Side-chain changes in a nanobody designed against BioD

A protein surface made of helices and neighbouring loops poses a mixed chemical problem. A binder must cover its nonpolar side chains while giving nearby charged and polar groups a substitute for the water they lose. The site here was such a surface on the ATP-dependent dethiobiotin synthetase BioD from Chitinophaga, and the binder was a nanobody. All structures and binding outcomes below were predicted by computer, and none was measured.

Target sequence: MNNIFITGIGTGVGKTIASACVAEALGANYWKPVQAGLQDVTDSQTLRALLSDNTRVKEELYRLRMPASPHLAAAREGITLQEDRIVQRAQELQQPDVPLVIEGAGGLMVPLNKKVFTIDLIKALGARTIIVAQNYLGSINHCLLTAMALRQAEIPVIGWIFSGDHHSNEDDIVGWSQYPRIARIPRVRKVTREFVSMQAELLQPALLQYLSGDGH

Starting nanobody: QLQLVESGGGLVQPGGSLRLSCAASGFTFSENTMAWVRQPHGKGLEYIATIFRSEGRTWYSDSVKGRFTISRDNAKNTLYLQMNSLKPEDTAMYYCARLGIGAILKGNLYKGQGTQVTVSS

In silico complex, binder last:
Amino acid sequence: MNNIFITGIGTGVGKTIASACVAEALGANYWKPVQAGLQDVTDSQTLRALLSDNTRVKEELYRLRMPASPHLAAAREGITLQEDRIVQRAQELQQPDVPLVIEGAGGLMVPLNKKVFTIDLIKALGARTIIVAQNYLGSINHCLLTAMALRQAEIPVIGWIFSGDHHSNEDDIVGWSQYPRIARIPRVRKVTREFVSMQAELLQPALLQYLSGDGH
Amino acid sequence: QLQLVESGGGLVQPGGSLRLSCAASGFTFSENTMAWVRQPHGKGLEYIATIFRSEGRTWYSDSVKGRFTISRDNAKNTLYLQMNSLKPEDTAMYYCARLGIGAILKGNLYKGQGTQVTVSS
Repeated sequence: MNNIFITGIGTGVGKTIASACVAEALGANYWKPVQAGLQDVTDSQTLRALLSDNTRVKEELYRLRMPASPHLAAAREGITLQEDRIVQRAQELQQPDVPLVIEGAGGLMVPLNKKVFTIDLIKALGARTIIVAQNYLGSINHCLLTAMALRQAEIPVIGWIFSGDHHSNEDDIVGWSQYPRIARIPRVRKVTREFVSMQAELLQPALLQYLSGDGH
Repeated sequence: QLQLVESGGGLVQPGGSLRLSCAASGFTFSENTMAWVRQPHGKGLEYIATIFRSEGRTWYSDSVKGRFTISRDNAKNTLYLQMNSLKPEDTAMYYCARLGIGAILKGNLYKGQGTQVTVSS
């Protein structure tokens, strides 16, 4: 019931910072179930530096060395990522009155294995979804395809978080998708705990409003 | 300890105006983000207006934007909601609320007893 999945219109659109701001605003736990690539700062390490309470960052279920799509990284280590193991772990992480913010890898059609895509996992988690978007050439198409896929799968959508600057197309995306805007998170040269705290405060009213609705 | 006491509700005709007040005590008012939430009879809470701490920045839901104005007087520990161009669908119990980090329904929302606003001819 309390699962919030952070997905994006693609890779590198700002899901990690958006996840930090959402988790901070809600006092939520954060979990990235599959980390691909361990040589650089992981998304969980970033979240530990940004949240006011870093004990809310939960350990990844799969930690894969190769920075590639999850299914390829797992195959290189002889592992098949299992949807039911991810769902079971999410259930074990549940706390009364504490939401779980789950960050996905890439976008909806990123495969976890030969049979399961990220969108299948979101549905199996029973999660409500936040879509992170960034403006780039072709991003309107990616926004609308993402929205259409979620609608066809009957996955509840809380709304959009627009990451970065130059969002002249926000009103059109909101209007065409019929999903509301939660926030715009501006681009900054360094993302600090103070920046996350401020963005969390600013997005909180819209987030609470859309969470209190019939998000089925 | 913590108290939020709403007042100023009543019966008003469509197109009319009301000004709600909320007296706050038991916490440092100026350091807290404050909100008005409403609950129509038999329905869930609706977050309608927020005034952020220290910055004077506000947020309004689409249902009230342009018609309602939230304000605060930190010297008097008082939150206000000016409601203009009232419609029958604005009929609800109105609550003053303190928002905090981790404000999820039932957990971190501190609200008062409410004041009833009824808009009807």

Numbering runs sequentially along each chain, not by an antibody scheme, and every mutation is in the binder. At the start, the binder's Y47, T50, F52 and W59 lay along a helical stretch of the target from E201 to Q209, while its T33 and R53 made polar contacts with target E201. Each variant was made from the running best and compared with it.

The first variant, F52K, was predicted to bind far more weakly than the start. F52, in the second binding loop (CDR2), had rested against target E201, L202 and P205. The lysine variant could not be placed reliably, which suggests that a flexible, charged chain was no substitute for the ring, even beside a glutamate.

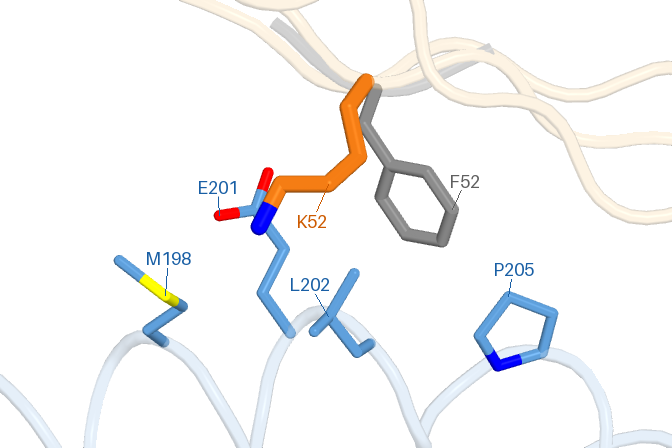
F52K overlaid on the earlier pose, with the old side chain gray, the new one orange and target M198, E201, L202 and P205 blue. Dashes in these pictures mark polar contacts in a single prediction; a bond that most other predictions lack is treated as absent in the text.

W59Y sent computed binding sharply down. The tryptophan, at the edge of CDR2, had covered target P205 and A206. Tyrosine yielded no dependable complex, perhaps because its single ring covered too little of this nonpolar patch.

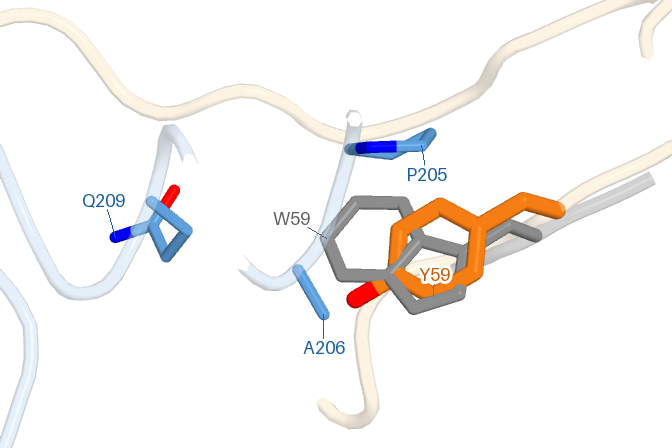
W59Y beside target P205, A206 and Q209.

L99I, in the third binding loop (CDR3), scored far below the start. Leucine had only grazed target Q204 and L208, and the variant's placement was uncertain. Such light contacts do not explain so large a loss.

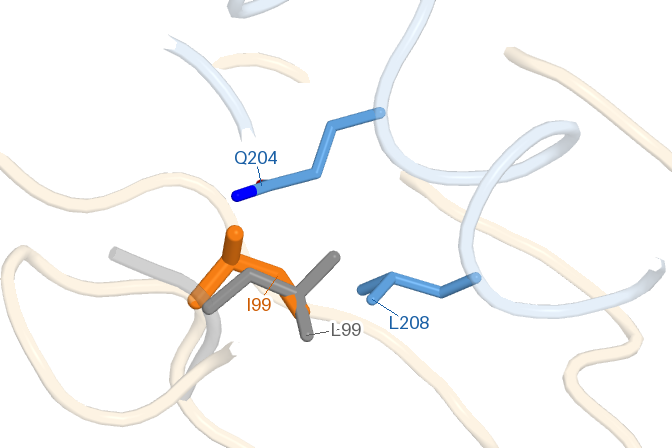
L99I overlaid on the earlier pose, with target Q204 and L208.

With R57S, computed binding fell steeply. This CDR2 arginine had just brushed target L202, and the serine variant had no trustworthy binding position. Side-chain length may have mattered, but the evidence was thin.

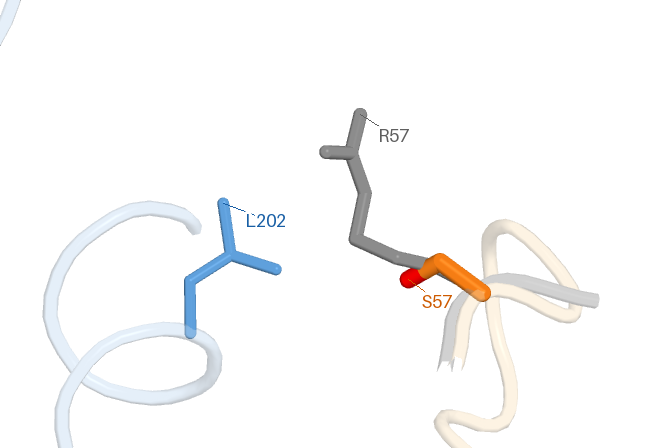
R57S overlaid on the earlier pose, with target L202.

L99Y was predicted to bind much more weakly. Leucine's faint contact with target Q204 and L208 gave way to an unreliable model. Since both an isomer and a larger ring fared badly, leucine's particular shape may have helped to position CDR3.

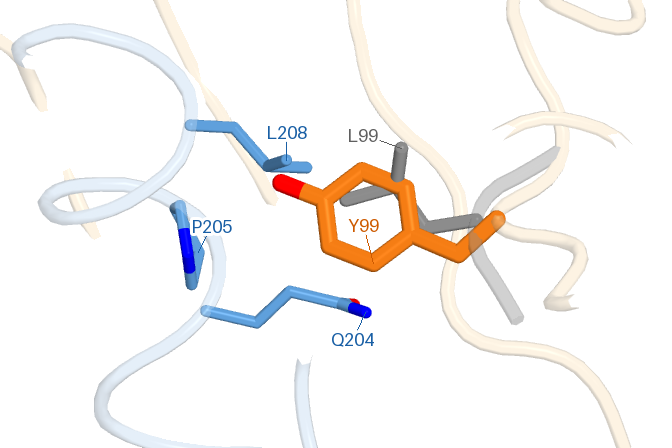
L99Y overlaid on the earlier pose, with target Q204, P205 and L208.

Together, F52V and S54T scored far below the start, with no convincing complex. Binder S54 had made no lasting contact, so removing the ring from target E201, L202 and P205 was the likelier cause, though neither mutation was tested alone.

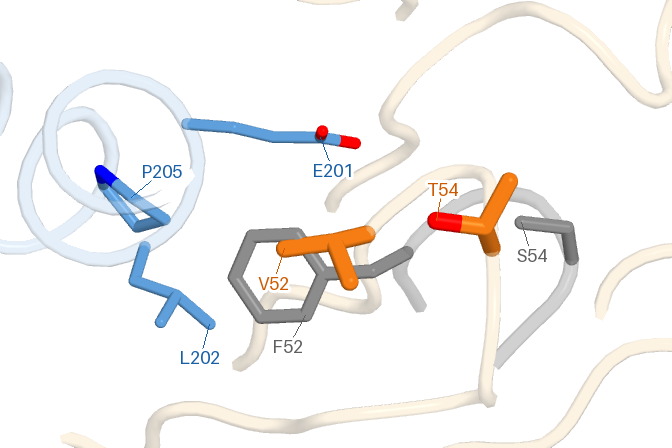
F52V and S54T beside target E201, L202 and P205.

Pairing F52V with R57L also drove computed binding far down and left the orientation unresolved. Both original residues had reached target L202, the arginine only lightly. The recurrence of F52V cast suspicion on the small valine without clearing R57L.

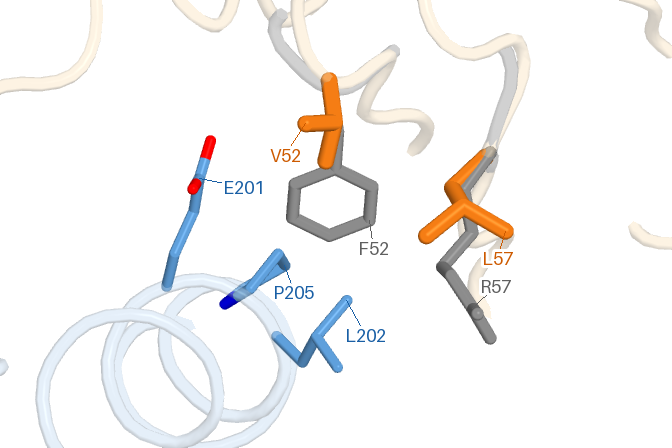
F52V and R57L overlaid on the earlier pose, with target E201, L202 and P205.

W59F scored far below the start, which remained the running best. Like tyrosine, phenylalanine gave no reliable replacement for the packing on target P205 and A206. The shared trouble was therefore probably the missing double ring rather than tyrosine's hydroxyl.

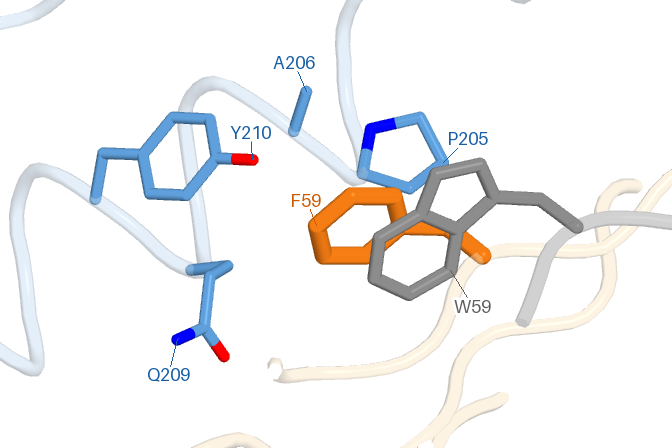
W59F beside target P205, A206, Q209 and Y210.

G100R, in CDR3, was predicted to bind far more tightly and became the running best. Arginine kept glycine's backbone hydrogen bond to target Q204 and added no contact of its own. Elsewhere, binder W59 now reached target Q209, and binder I101 settled against target E201. Glycine is unusually flexible, so replacing it may have steadied the loop.

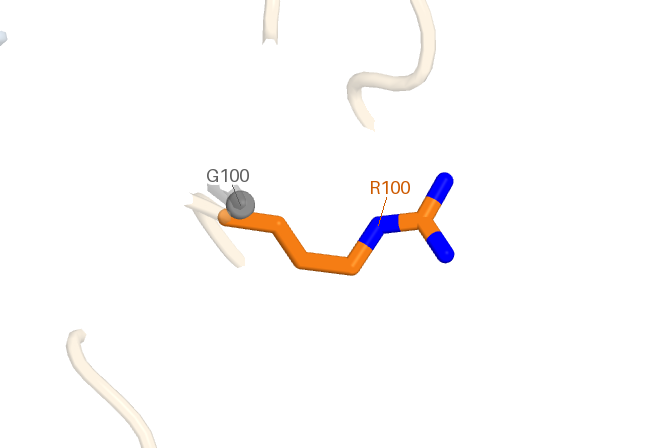
G100R, with no target residue near enough to be drawn.

Computed binding dropped heavily with R53H, and the mutation was set aside. The CDR2 arginine's salt bridge to target E201 became a hydrogen bond from histidine. A shorter, mostly neutral side chain was presumably a poorer partner for the carboxylate.

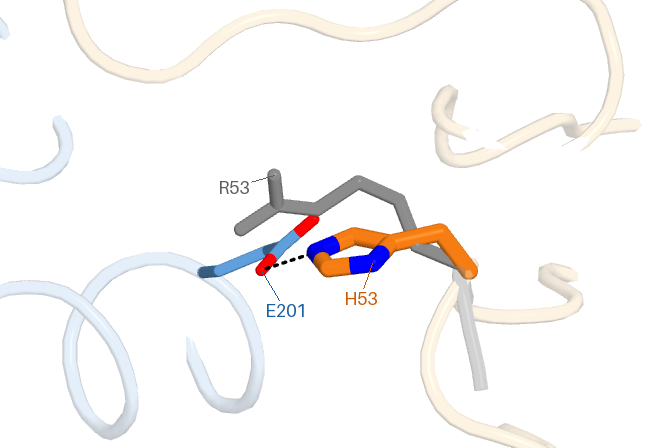
R53H beside target E201.

The variant with S54H and N108S scored above the running best, and both mutations were carried forward. Where serine 54 had made no stable contact, histidine lay against target M198 and hydrogen-bonded to E201. Binder position 108, in CDR3, had no consistent contact either way. The contacts pointed to H54, although no variant isolated its share.

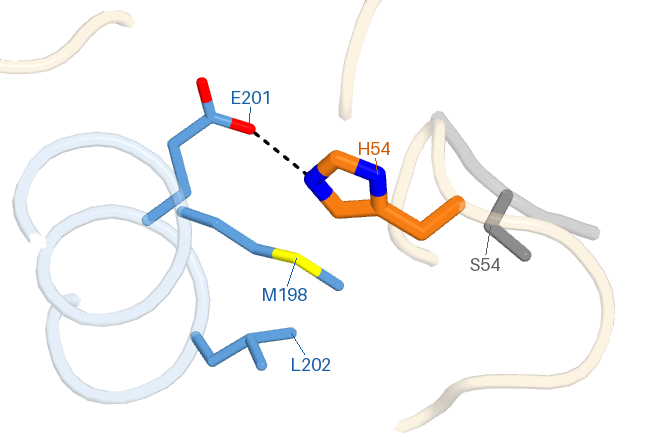
S54H beside target M198, E201 and L202.

A103P with L109M left computed binding about the same, and neither was kept. Both original CDR3 residues had lacked a regular target partner, as did the methionine. Proline met target G27 and binder L105 met target D97, showing that added contact need not improve a prediction.

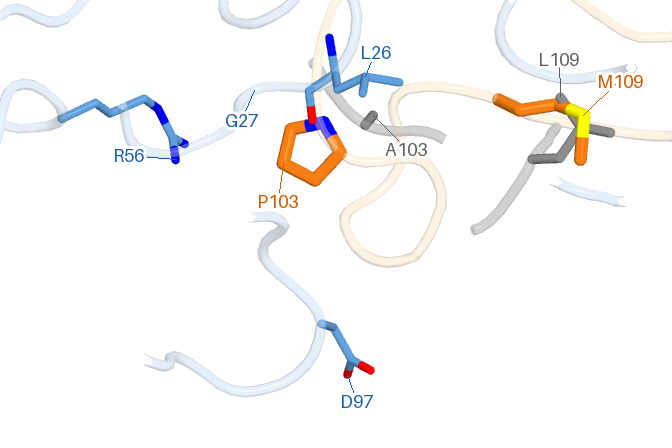
A103P and L109M, with target L26, G27, R56 and D97.

F52H combined with H54S was predicted to bind far more weakly. Histidine 52 touched target M198, E201 and L202 and hydrogen-bonded to E201, but lacked phenylalanine's contact with P205. Serine 54 gave up the bond to E201 and only skimmed M198. Binder I101 lost target A25, while binder L99 and L105 gained target P205 and L208, respectively. Either mutation could have contributed, and both were discarded.

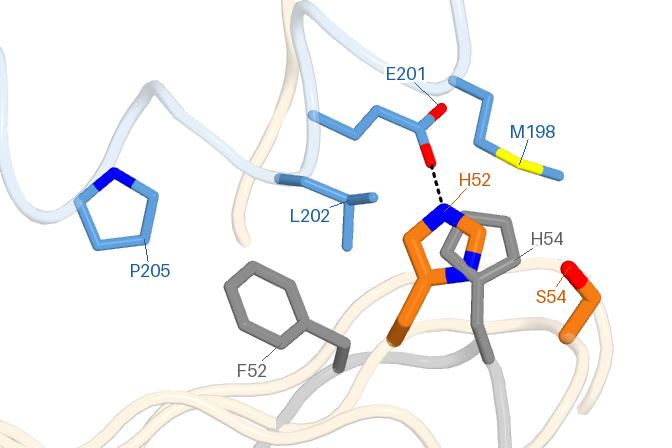
F52H and H54S beside target M198, E201, L202 and P205.

Computed binding went up with I104G, which joined the running best. Isoleucine had made no persistent contact, whereas glycine formed a backbone-to-backbone hydrogen bond with target L26. Binder G102 made a similar bond with target E24, and binder I101 gained packing on target S197 and Q204. Removing a branched side chain probably let CDR3 bend closer to the target's main chain.

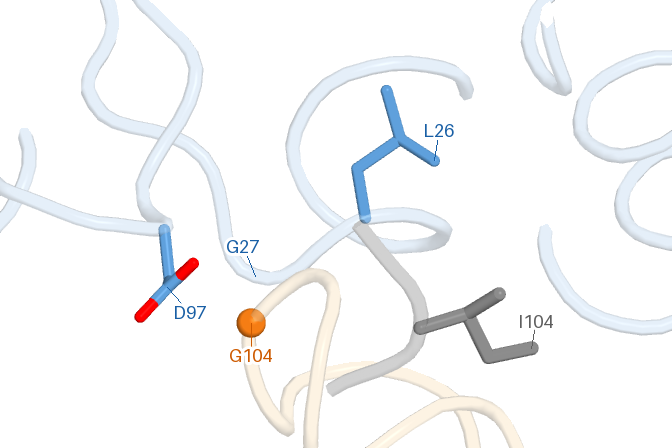
I104G with the old binder overlaid on the new pose, beside target L26, G27 and D97.

R100T scored about level with the running best and was not adopted. The backbone bond to target Q204 survived, and binder L99 gained contact with target P205. Arginine's charge and length thus seemed dispensable here.

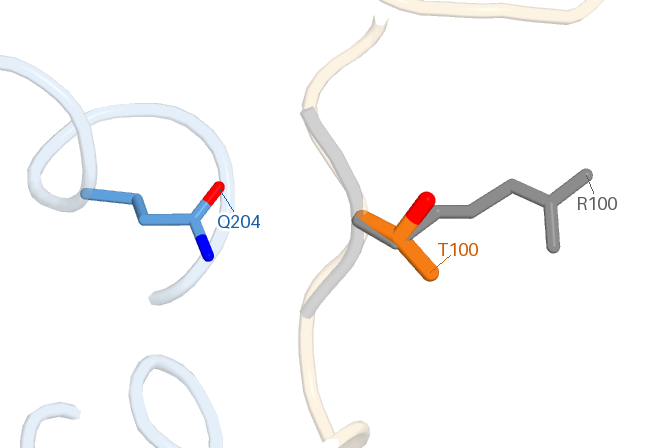
R100T beside target Q204.

R57L with R100S was predicted to bind about as tightly as the running best, which stayed in place. Binder R57 by now lay against target L202, while leucine made only glancing contact with M198 and L202. Serine preserved the backbone bond to target Q204, again suggesting that a small side chain sufficed at position 100.

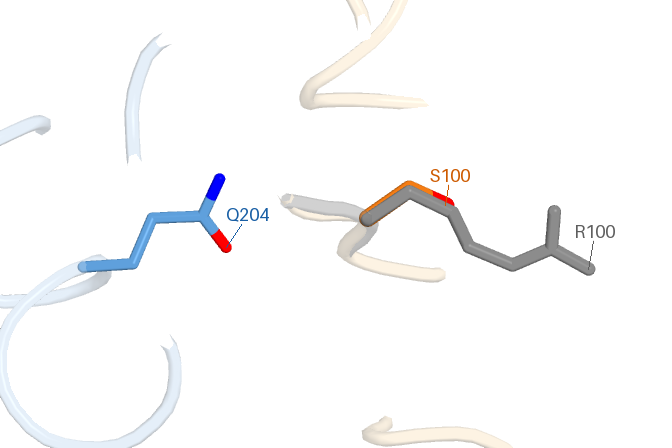
R100S beside target Q204.

R53Y with R100G scored far below the running best. Tyrosine scarcely reached target E201, and the salt bridge was gone. Glycine kept the backbone bond to target Q204, but binder H54 lost its packing on E201 and binder I101 its packing on Q204. The earlier single mutations at these positions suggested that both changes hurt, in unknown proportion.

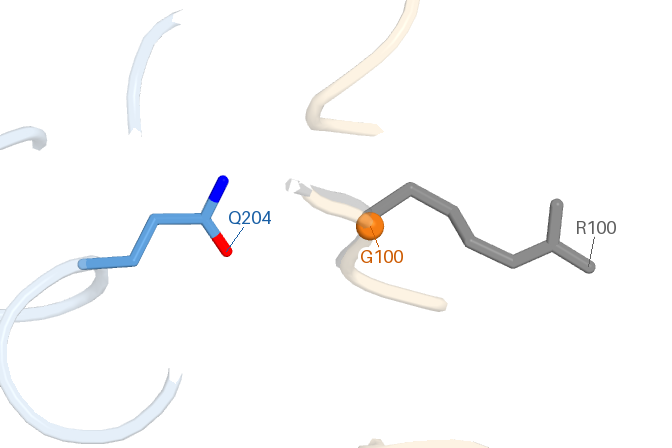
R100G beside target Q204.

The best design overall carried S54H, G100R, I104G and N108S, and was predicted to bind far more tightly than the start. In its confidently modelled interface, CDR3 also reached a target loop: binder L105 shared a backbone hydrogen bond with target D97 and rested on P99, while binder K106 formed a salt bridge with D97.

Final nanobody: QLQLVESGGGLVQPGGSLRLSCAASGFTFSENTMAWVRQPHGKGLEYIATIFRHEGRTWYSDSVKGRFTISRDNAKNTLYLQMNSLKPEDTAMYYCARLRIGAGLKGSLYKGQGTQVTVSS

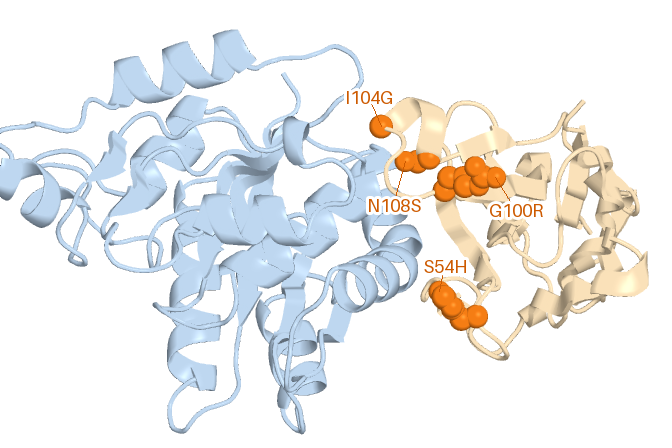
The final complex, with the target pale blue, the binder pale orange and side chains that differ from the start shown as orange spheres.

For this target, the predictions favored aromatic cover over the helical surface around P205, with phenylalanine at binder position 52 and tryptophan at 59, alongside the unvaried Y47. Target E201 was best served by arginine at binder position 53, probably helped by histidine at 54. In CDR3, they favored leucine at 99, a residue other than glycine at 100 (arginine, threonine and serine all served), and glycine at 104, a combination that let I101 pack broadly and the loop pair with the target's backbone. They argued against smaller rings at 59, isoleucine or tyrosine at 99, replacing F52 and losing the R53 salt bridge, and, at least in the starting design, against serine at 57.